Swapping side chains on a minibinder for a HIT family protein

The target is a HIT family protein from Glaciecola.

Target sequence: MTFELDKRLQSDSFWVCKLSLSQVRLINDRQFIWCVLIPEINNVTEIIALNEAQQTELWKESGMLSRALKSGFSPDKLNVAAIGNIVSQLHVHHICRFKIDIAWPSPVWGRQPMIGYQQNKQVALSEKICELLKQQQVI

Starting minibinder: MEEMAREFLELMDKGDFEGLLEAVRRYVEGTDDEEVYALARAAFENFQKYAKTPEEKEKMARNLALLIYEVRGDRDLR

Predicted structure:
């Protein structure tokens, strides 16, 4: 059975990489460095719908993404959240937060409209994040 | 990006918002003056409010430069 990414997630984001369980995508809002981790399992809307091995793998992958973002961008904080009130397919946000970012100290949701990336910038950033993730896997 | 961060630090530390706005505009190619203004205003106000130590001031200036470099600038910055 082929994994089907939610159409809103697909239209609002760009491909970064595939990990063992999840794909990583970059949200199309250049106001932030904002990734989502999406377990490639159909019909999963909550973390507890994953079995124990899958939950363990998800948290390992979240750790890898978090370390990649910290090493690459030195944010003041990472915001990590699973919300899903509009898009119910399980996706775990990982957002670099900077004290100078436009929403600080508030969460990024519900404050301002998204501002999309230019193609060359999103390609470069997505490739950088994917490379940083690969560095977390190769030790 | 070090030169960009040093310029932002100087301008924000001396309280020069108009200078900061002009500097950000130079590094961010765009037709949307509102986006440039919003970025500069947020960075300037948060710097004044939250940056207490020299180390914090330097980090905030570097972070502004990083956001411009990684996600917004049109120039081939490295």
């Amino acid at each position: 059975m082929t994994f089907e990414l939610d159409k809103r997630l697909q239209s609002d984001s760009f491909w970064v990489c595939k990990l063992s369980l999840s794909q990583v995508r970059l949200i199309n809002d250049r106001q932030f460095i904002w990734c989502v981790l999406i377990p490639e399992i159909n019909n999963v809307t909550e973390i507890i719908a994953l079995n124990e091995a899958q939950q363990t793998e998800l948290w390992k992958e979240s750790g890898m993404l978090s370390r990649a973002l910290k090493s690459g961008f030195s944010p003041d904080k990472l915001n990590v959240a699973a919300i899903g009130n509009i898009v119910s397919q399980l996706h775990v946000h990982h957002i670099c937060r900077f004290k100078i970012d436009i929403a600080w100290p508030s969460p990024v949701w519900g404050r301002q409209p998204m501002i999309g990336y230019q193609q060359n910038k999103q390609v470069a950033l997505s490739e950088k994040i994917c490379e940083l993730l690969k560095q977390q896997q190769v030790i | 990006m070090e030169e960009m961060a040093r310029e932002f630090l100087e301008l924000m530390d001396k309280g020069d918002f108009e200078g900061l706005l002009e500097a950000v505009r130079r590094y961010v190619e765009g037709t949307d003056d509102e986006e440039v203004y919003a970025l500069a205003r947020a960075a300037f106000e948060n710097f004044q409010k939250y940056a207490k130590t020299p180390e914090e001031k330097e980090k905030m200036a570097r972070n502004l430069a990083l956001l411009i470099y990684e996600v917004r600038g049109d120039r081939d910055l490295r």

Every structure and binding outcome here is a computed prediction, untested by experiment.

What does Arg72Tyr do to the starting design? The binder's Arg72, on helix 4, only grazes the target's Arg30, Gln31 and Lys121. Computed binding goes up, and this becomes the current lead. Tyr72 rests against the target's Arg30, and the binder's Leu64 gains contact with the target's Ile100. Removing a positive charge near two positive target residues may help.

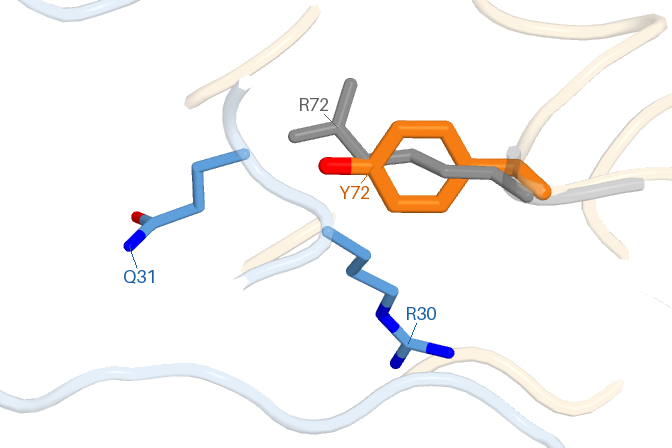
Arg72Tyr beside the target's Arg30 and Gln31, with the old side chain gray, the new one orange and target residues blue. Here and below, any dashes link polar atoms that lie close in one sampled model; the text counts only contacts that most of the models share.

What happens when helix 3 takes Glu35Lys, Ala43Val and Asn46Asp together? The binder's Glu35 forms a salt bridge with the target's Arg30 and touches its Ile115, Ala43 sits against the target's Ile100, and Asn46 hydrogen-bonds to the backbone of the target's Lys99. Computed binding goes down sharply, and the complex cannot be modelled reliably. A lysine facing an arginine is one plausible cause, but any of the swaps could contribute.

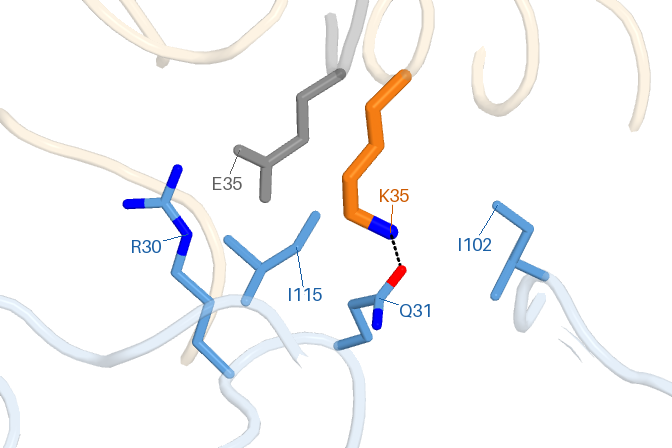
Glu35Lys with the target's Arg30, Gln31, Ile102 and Ile115.

How does the current lead respond to Asn63Tyr? The binder's Asn63, on helix 4, lies against the target's Phe98. This one swap sends computed binding far down, leaving no trustworthy placement for the binder. The site may be too tight for a large ring.

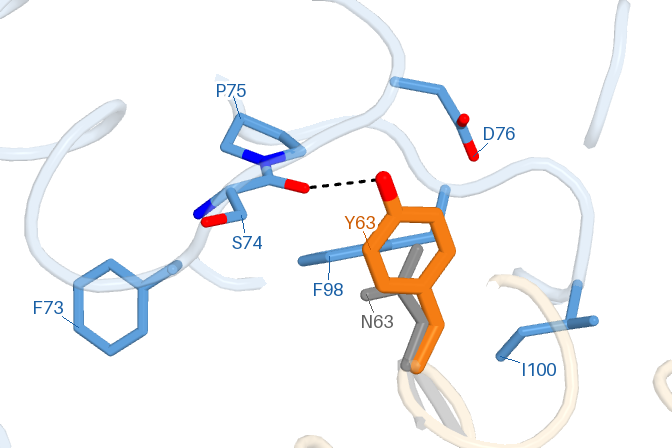
Asn63Tyr with the target's Ser74, Asp76, Phe98 and Ile100.

What about Glu35Val with Lys59Ile? The binder's Glu35 pairs with the target's Arg30, while Lys59, on helix 4, hydrogen-bonds to the backbone of the target's Ser74. Down goes computed binding. Val35 keeps the contact with the target's Ile115, and Ile59 only brushes its Asp76. Neither hydrocarbon side chain can replace the polar link it removes, which probably explains the loss.

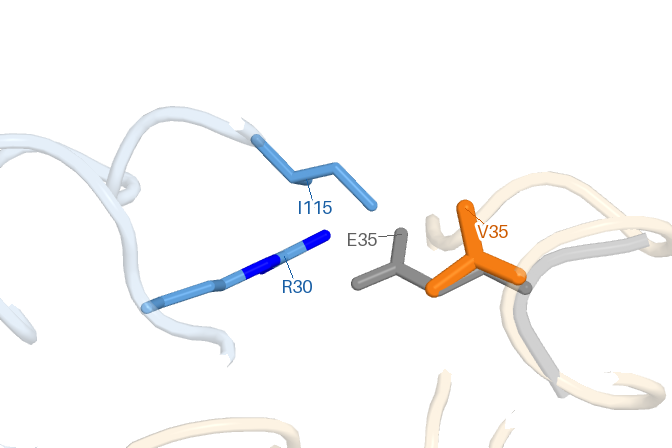
Glu35Val with the target's Arg30 and Ile115.

Where do Glu70Leu and Val71Leu, both on helix 4, take the design? The binder's Glu70 touches the target's Phe73 and forms a salt bridge with its Lys128, and Val71 meets the target's Arg30 and Tyr117. Computed binding holds about level, so the current lead stays. Leu70 keeps the Phe73 contact, and Leu71 keeps both of valine's partners. The lost salt bridge appears dispensable, unless something else offsets it.

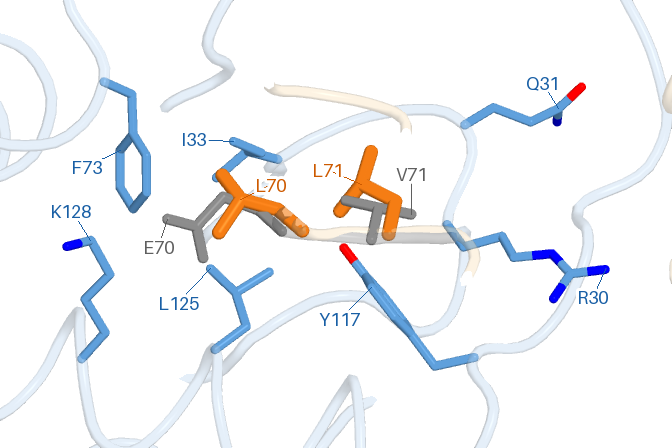
Val71Leu and Glu70Leu with the target's Arg30, Phe73, Tyr117 and Lys128.

What comes of Asn63Asp with Arg75Glu? The binder's Asn63 touches the target's Phe98, and its Arg75, in a loop, has no lasting contact. Computed binding goes up, and both swaps join the current lead. Asp63 touches the target's Phe98 and Ile100, despite sitting near the like charge of its Asp76. Glu75 finds no partner, and the binder's Leu64 leaves the target's Ile100. Meanwhile the binder's Lys59 gains a salt bridge to Asp76, and its Leu66 reaches Phe98. Lys59 may temper the repulsion between the acids, though neither swap can be credited alone.

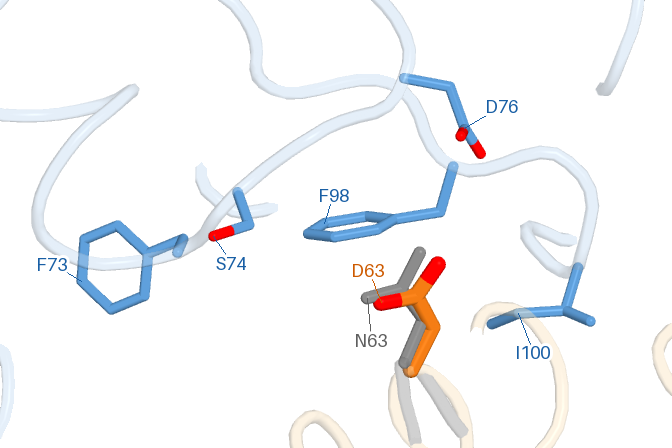
Asn63Asp with the target's Ser74, Asp76, Phe98 and Ile100.

Suppose a round combines Ala38Asn, Leu67His and Glu70Leu: what follows? The binder's Ala38, on helix 3, skims the target's Ile102. Leu67 sits against the target's Ile33, Phe98 and Ile100, and Glu70 meets its Phe73 and Lys128. The trio takes computed binding up and becomes the current lead. Asn38 still only skims Ile102, His67 turns to the target's Gln31, and Leu70 keeps Phe73. The binder's Leu66 and Val71 lose contacts with target aromatic rings. With so much hydrophobic contact gone, the contacts do not explain the gain.

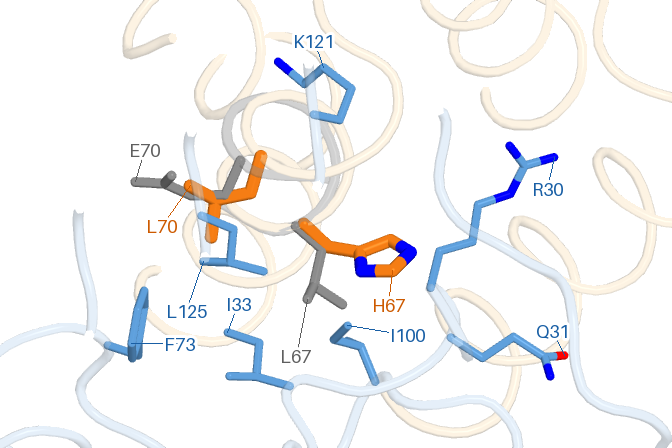
Glu70Leu and Leu67His with the target's Gln31, Ile33, Phe73 and Ile100.

What is the effect of Lys14Ala with Tyr72Arg? The binder's Lys14, on helix 1, has no regular partner on the target, and Tyr72 now only grazes the target's Arg30 and Lys121. Computed binding hardly moves, and the current lead is kept. Ala14 has no partner either, Arg72 brushes the target's Gln118 and Lys121, and the binder's Leu70 shifts from the target's Phe73 to its Ile33. Tyrosine's earlier advantage seems to depend on its surroundings.

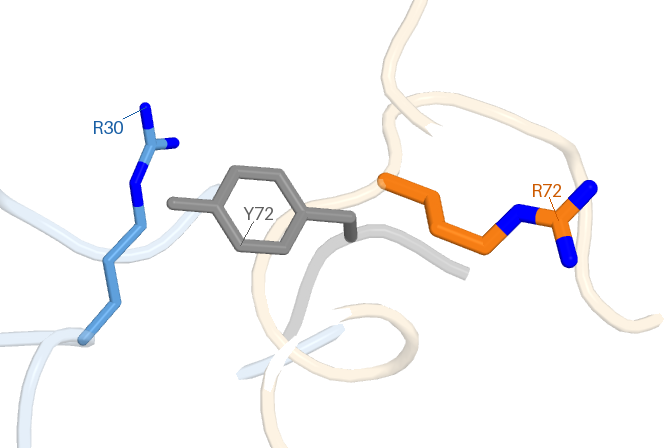
Tyr72Arg with the target's Arg30.

How do Tyr50Arg, Lys59Leu and Asp63Gly fare together? The binder's Tyr50, on helix 3, leans on the target's Trp104, Lys59 links to the target's Ser74 and Asp76, and Asp63 touches its Phe98 and Ile100. Computed binding goes down steeply, with no dependable model of the complex. An aromatic ring and a bridging amine disappear at once, and glycine tends to loosen a helix, so the cause cannot be narrowed down.

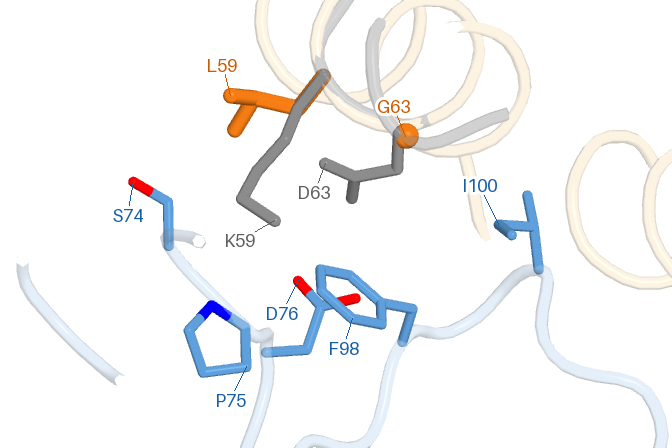
Asp63Gly and Lys59Leu, laid onto the earlier design's pose, with the target's Ser74, Asp76, Phe98 and Ile100.

And Asp63Tyr by itself? The binder's Asp63 lies against the target's Phe98 and Ile100, close to its Asp76. Computed binding goes a long way down. Tyr63 touches Phe98 and hydrogen-bonds to the backbone of the target's Ser74, while the binder's Lys59 loses its own bond to that backbone. The ring seems to displace a useful neighbor, consistent with the crowding suspected for Asn63Tyr.

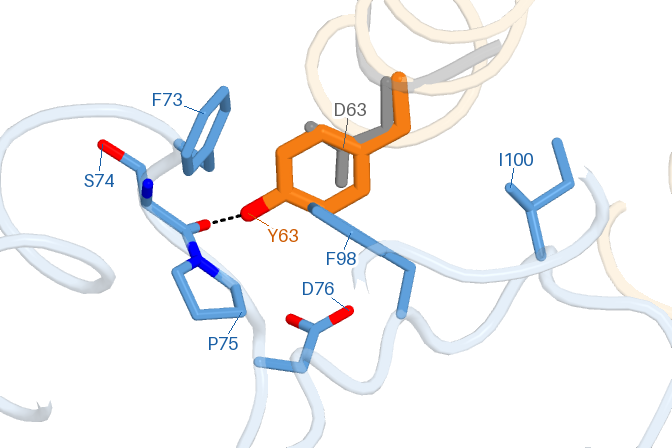
Asp63Tyr with the target's Ser74, Asp76, Phe98 and Ile100.

What does the extra carbon of Val71Ile do? The binder's Val71 rests on the target's Arg30. Computed binding is essentially unchanged, and the swap is not kept. Ile71 also reaches the target's Tyr117, while the binder's Asp63 loses the target's Ile100. As with leucine, there appears to be room but little to gain.

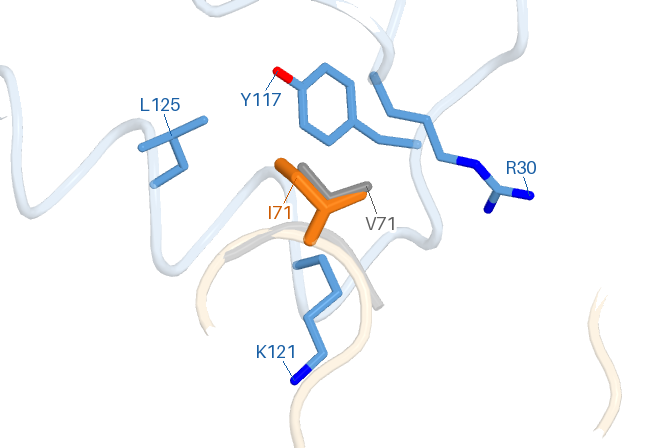
Val71Ile with the target's Arg30 and Tyr117.

What if Val71Ile comes with Thr31Val and Tyr72Arg? The binder's Val71 touches the target's Arg30, which the binder's loop residue Thr31 and its Tyr72 only graze. Computed binding stays about where it was, as does the current lead. Ile71 keeps that contact, Val31 remains marginal, and Arg72 just brushes the target's Lys121. The binder's Leu66 regains the target's Phe73 and Phe98, while its Leu70 trades Phe73 for the target's Ile33 and its Tyr69 loses a backbone hydrogen bond to Lys121. These shifts may cancel out.

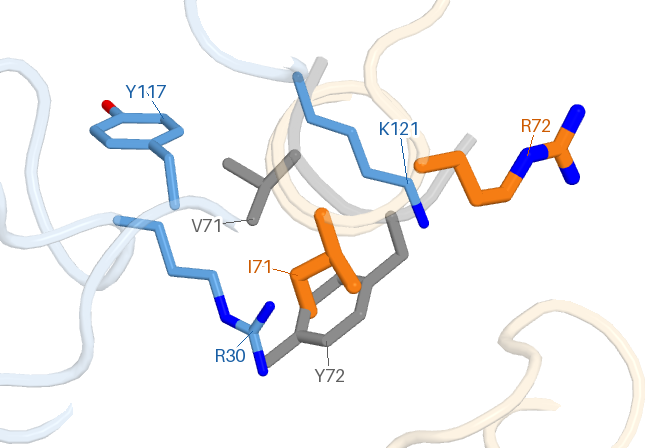
Val71Ile and Tyr72Arg with the target's Arg30, Tyr117 and Lys121.

Which way do Asn38Ala and Leu70Tyr move the prediction? The binder's Asn38 skims the target's Ile102, and Leu70 sits on the target's Phe73. They move computed binding down. Ala38 is just as peripheral, while Tyr70 keeps Phe73 and adds a hydrogen bond to the target's Lys128. The binder's Tyr69 loses its backbone bond to the target's Lys121, but that also happened without cost in the previous round, so the contacts leave this drop unexplained.

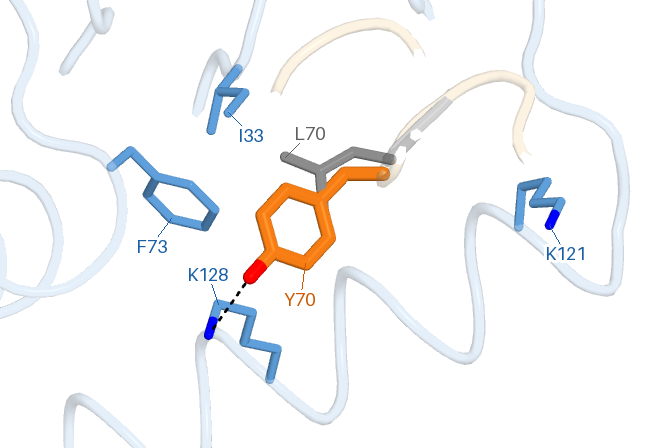
Leu70Tyr with the target's Ile33, Phe73, Lys121 and Lys128.

What results from Ala43Tyr, Leu64Asn and Tyr72Phe? The binder's Ala43 sits against the target's Ile100, Leu64 lightly touches the same residue, and Tyr72 grazes the target's Arg30 and Lys121. Computed binding goes down heavily. Tyr43 and Asn64 both meet Ile100, and Phe72 meets Arg30, but the binder's Asp63 loses Ile100 and its His67 moves from the target's Gln31 to the Arg30 backbone. Extra bulk and polarity around Ile100 are likely suspects, though neither is tested separately here.

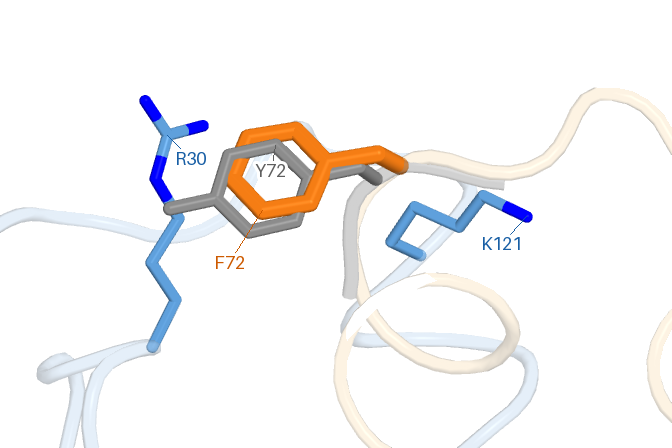
Tyr72Phe with the target's Arg30 and Lys121.

What do Glu35Gln and Leu66Ile amount to? The binder's Glu35 holds the salt bridge to the target's Arg30, and Leu66 has only a faint contact with the target's Phe73. With this pair, computed binding goes down. Gln35 still hydrogen-bonds to Arg30 and touches the target's Ile115, while Ile66 has no lasting contact. A neutral amide probably holds arginine less well than an acid does, although isoleucine's lower helix propensity could also matter.

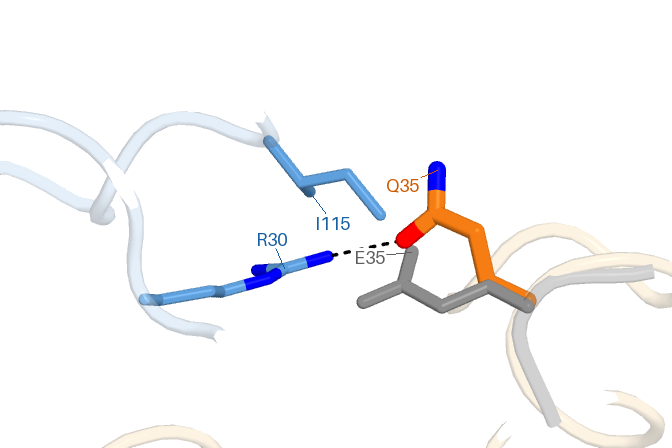
Glu35Gln with the target's Arg30 and Ile115.

How does the interface take Ala43Asp? The binder's Ala43 points its methyl group at the target's Ile100. Computed binding goes down by a wide margin. Asp43 still touches Ile100, while the binder's Asp63 no longer does. Pressing a charge against a hydrocarbon side chain likely costs it water with no partner in return. Together with the valine and tyrosine rounds, this suggests a snug, nonpolar site.

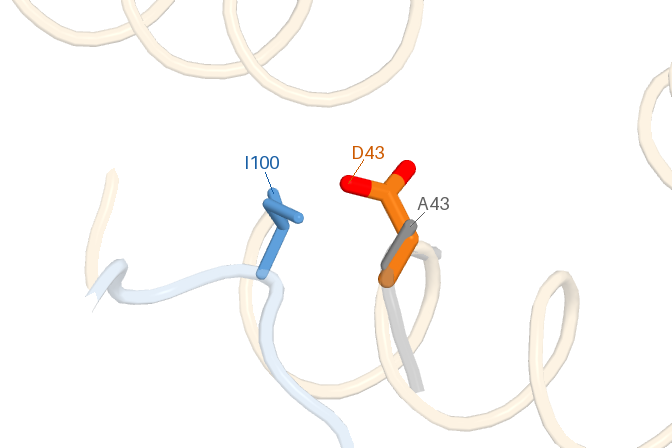
Ala43Asp with the target's Ile100.

What about shortening side chains with Glu35Asp, Ala43Gly and Met60Ser? The binder's Glu35 meets the target's Arg30 and Ile115, Ala43 meets its Ile100, and Met60, on helix 4, covers its Lys99 and Ile100. The result is that computed binding goes down. Asp35 preserves both contacts, salt bridge included, but Gly43 and Ser60 scarcely reach Ile100. Uncovering that isoleucine is a reasonable explanation, though the shorter acid may share the blame.

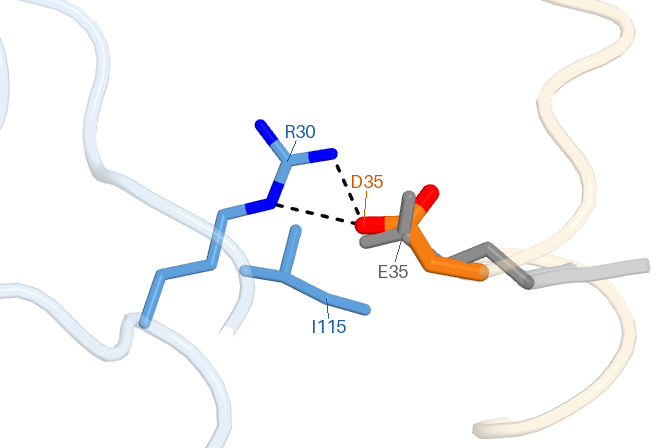
Glu35Asp with the target's Arg30 and Ile115.

What happens with Arg25Ala, Asn38Gln and Val71Ile? The binder's Arg25, on helix 2, makes no persistent contact, Asn38 skims the target's Ile102, and Val71 touches the target's Arg30. Computed binding shows no real change, so none is kept. Ala25 stays out of contact, Gln38 settles against Ile102, and Ile71 adds the target's Tyr117, while the binder's Tyr69 loses its bond to the target's Lys121. Added contact at these apparently tolerant sites brings no net benefit.

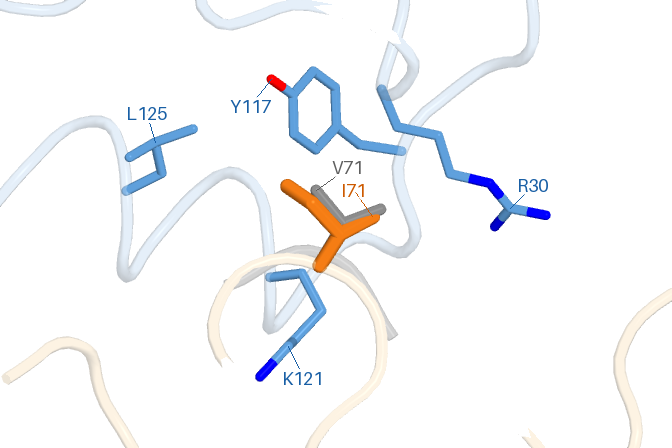
Val71Ile with the target's Arg30, Tyr117 and Lys121.

The best design overall is the current lead, carrying Ala38Asn, Asn63Asp, Leu67His, Glu70Leu, Arg72Tyr and Arg75Glu. Its computed binding is far above that of the start, and its interface is predicted with confidence.

Final sequence: MEEMAREFLELMDKGDFEGLLEAVRRYVEGTDDEEVYNLARAAFENFQKYAKTPEEKEKMARDLALHIYLVYGDEDLR

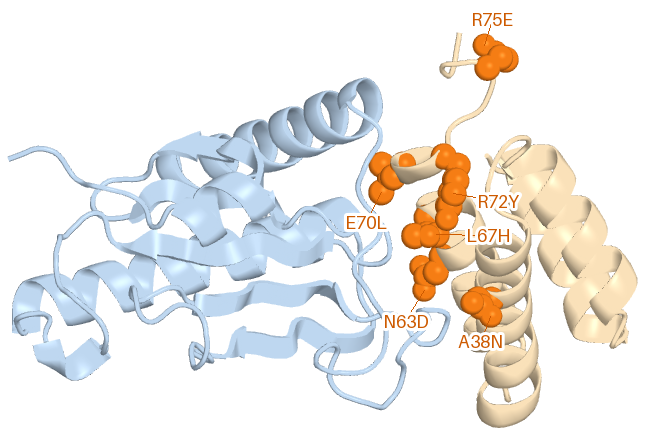
The whole final complex, with the target pale blue, the binder pale orange and side chains that differ from the start as orange spheres.

So what does this target want? The predictions favor close nonpolar cover for its Ile100, supplied by the binder's small Ala43 and long Met60. They favor a compact side chain at binder position 63, beside the target's Phe98, with aspartate in the best design. Around these sit the binder's Glu35, paired with the target's Arg30, and Lys59, linked to the target's Ser74 and Asp76. Every round that changes either one lowers computed binding, though always alongside other swaps.

The best design also sets Ala42 against the target's Ile102, Asn46 against its Lys99 backbone, Tyr50 against its Trp104, His67 against its Gln31 and Leu70 against its Phe73, but their separate contributions are untested. Binder position 71 accepts medium-sized aliphatic side chains, and position 72 tolerates tyrosine or arginine in the later designs. The predictions argue most clearly against tyrosine at 63 and aspartate at 43, and more tentatively against enlarging residue 43 or stripping away the cover over the target's Ile100.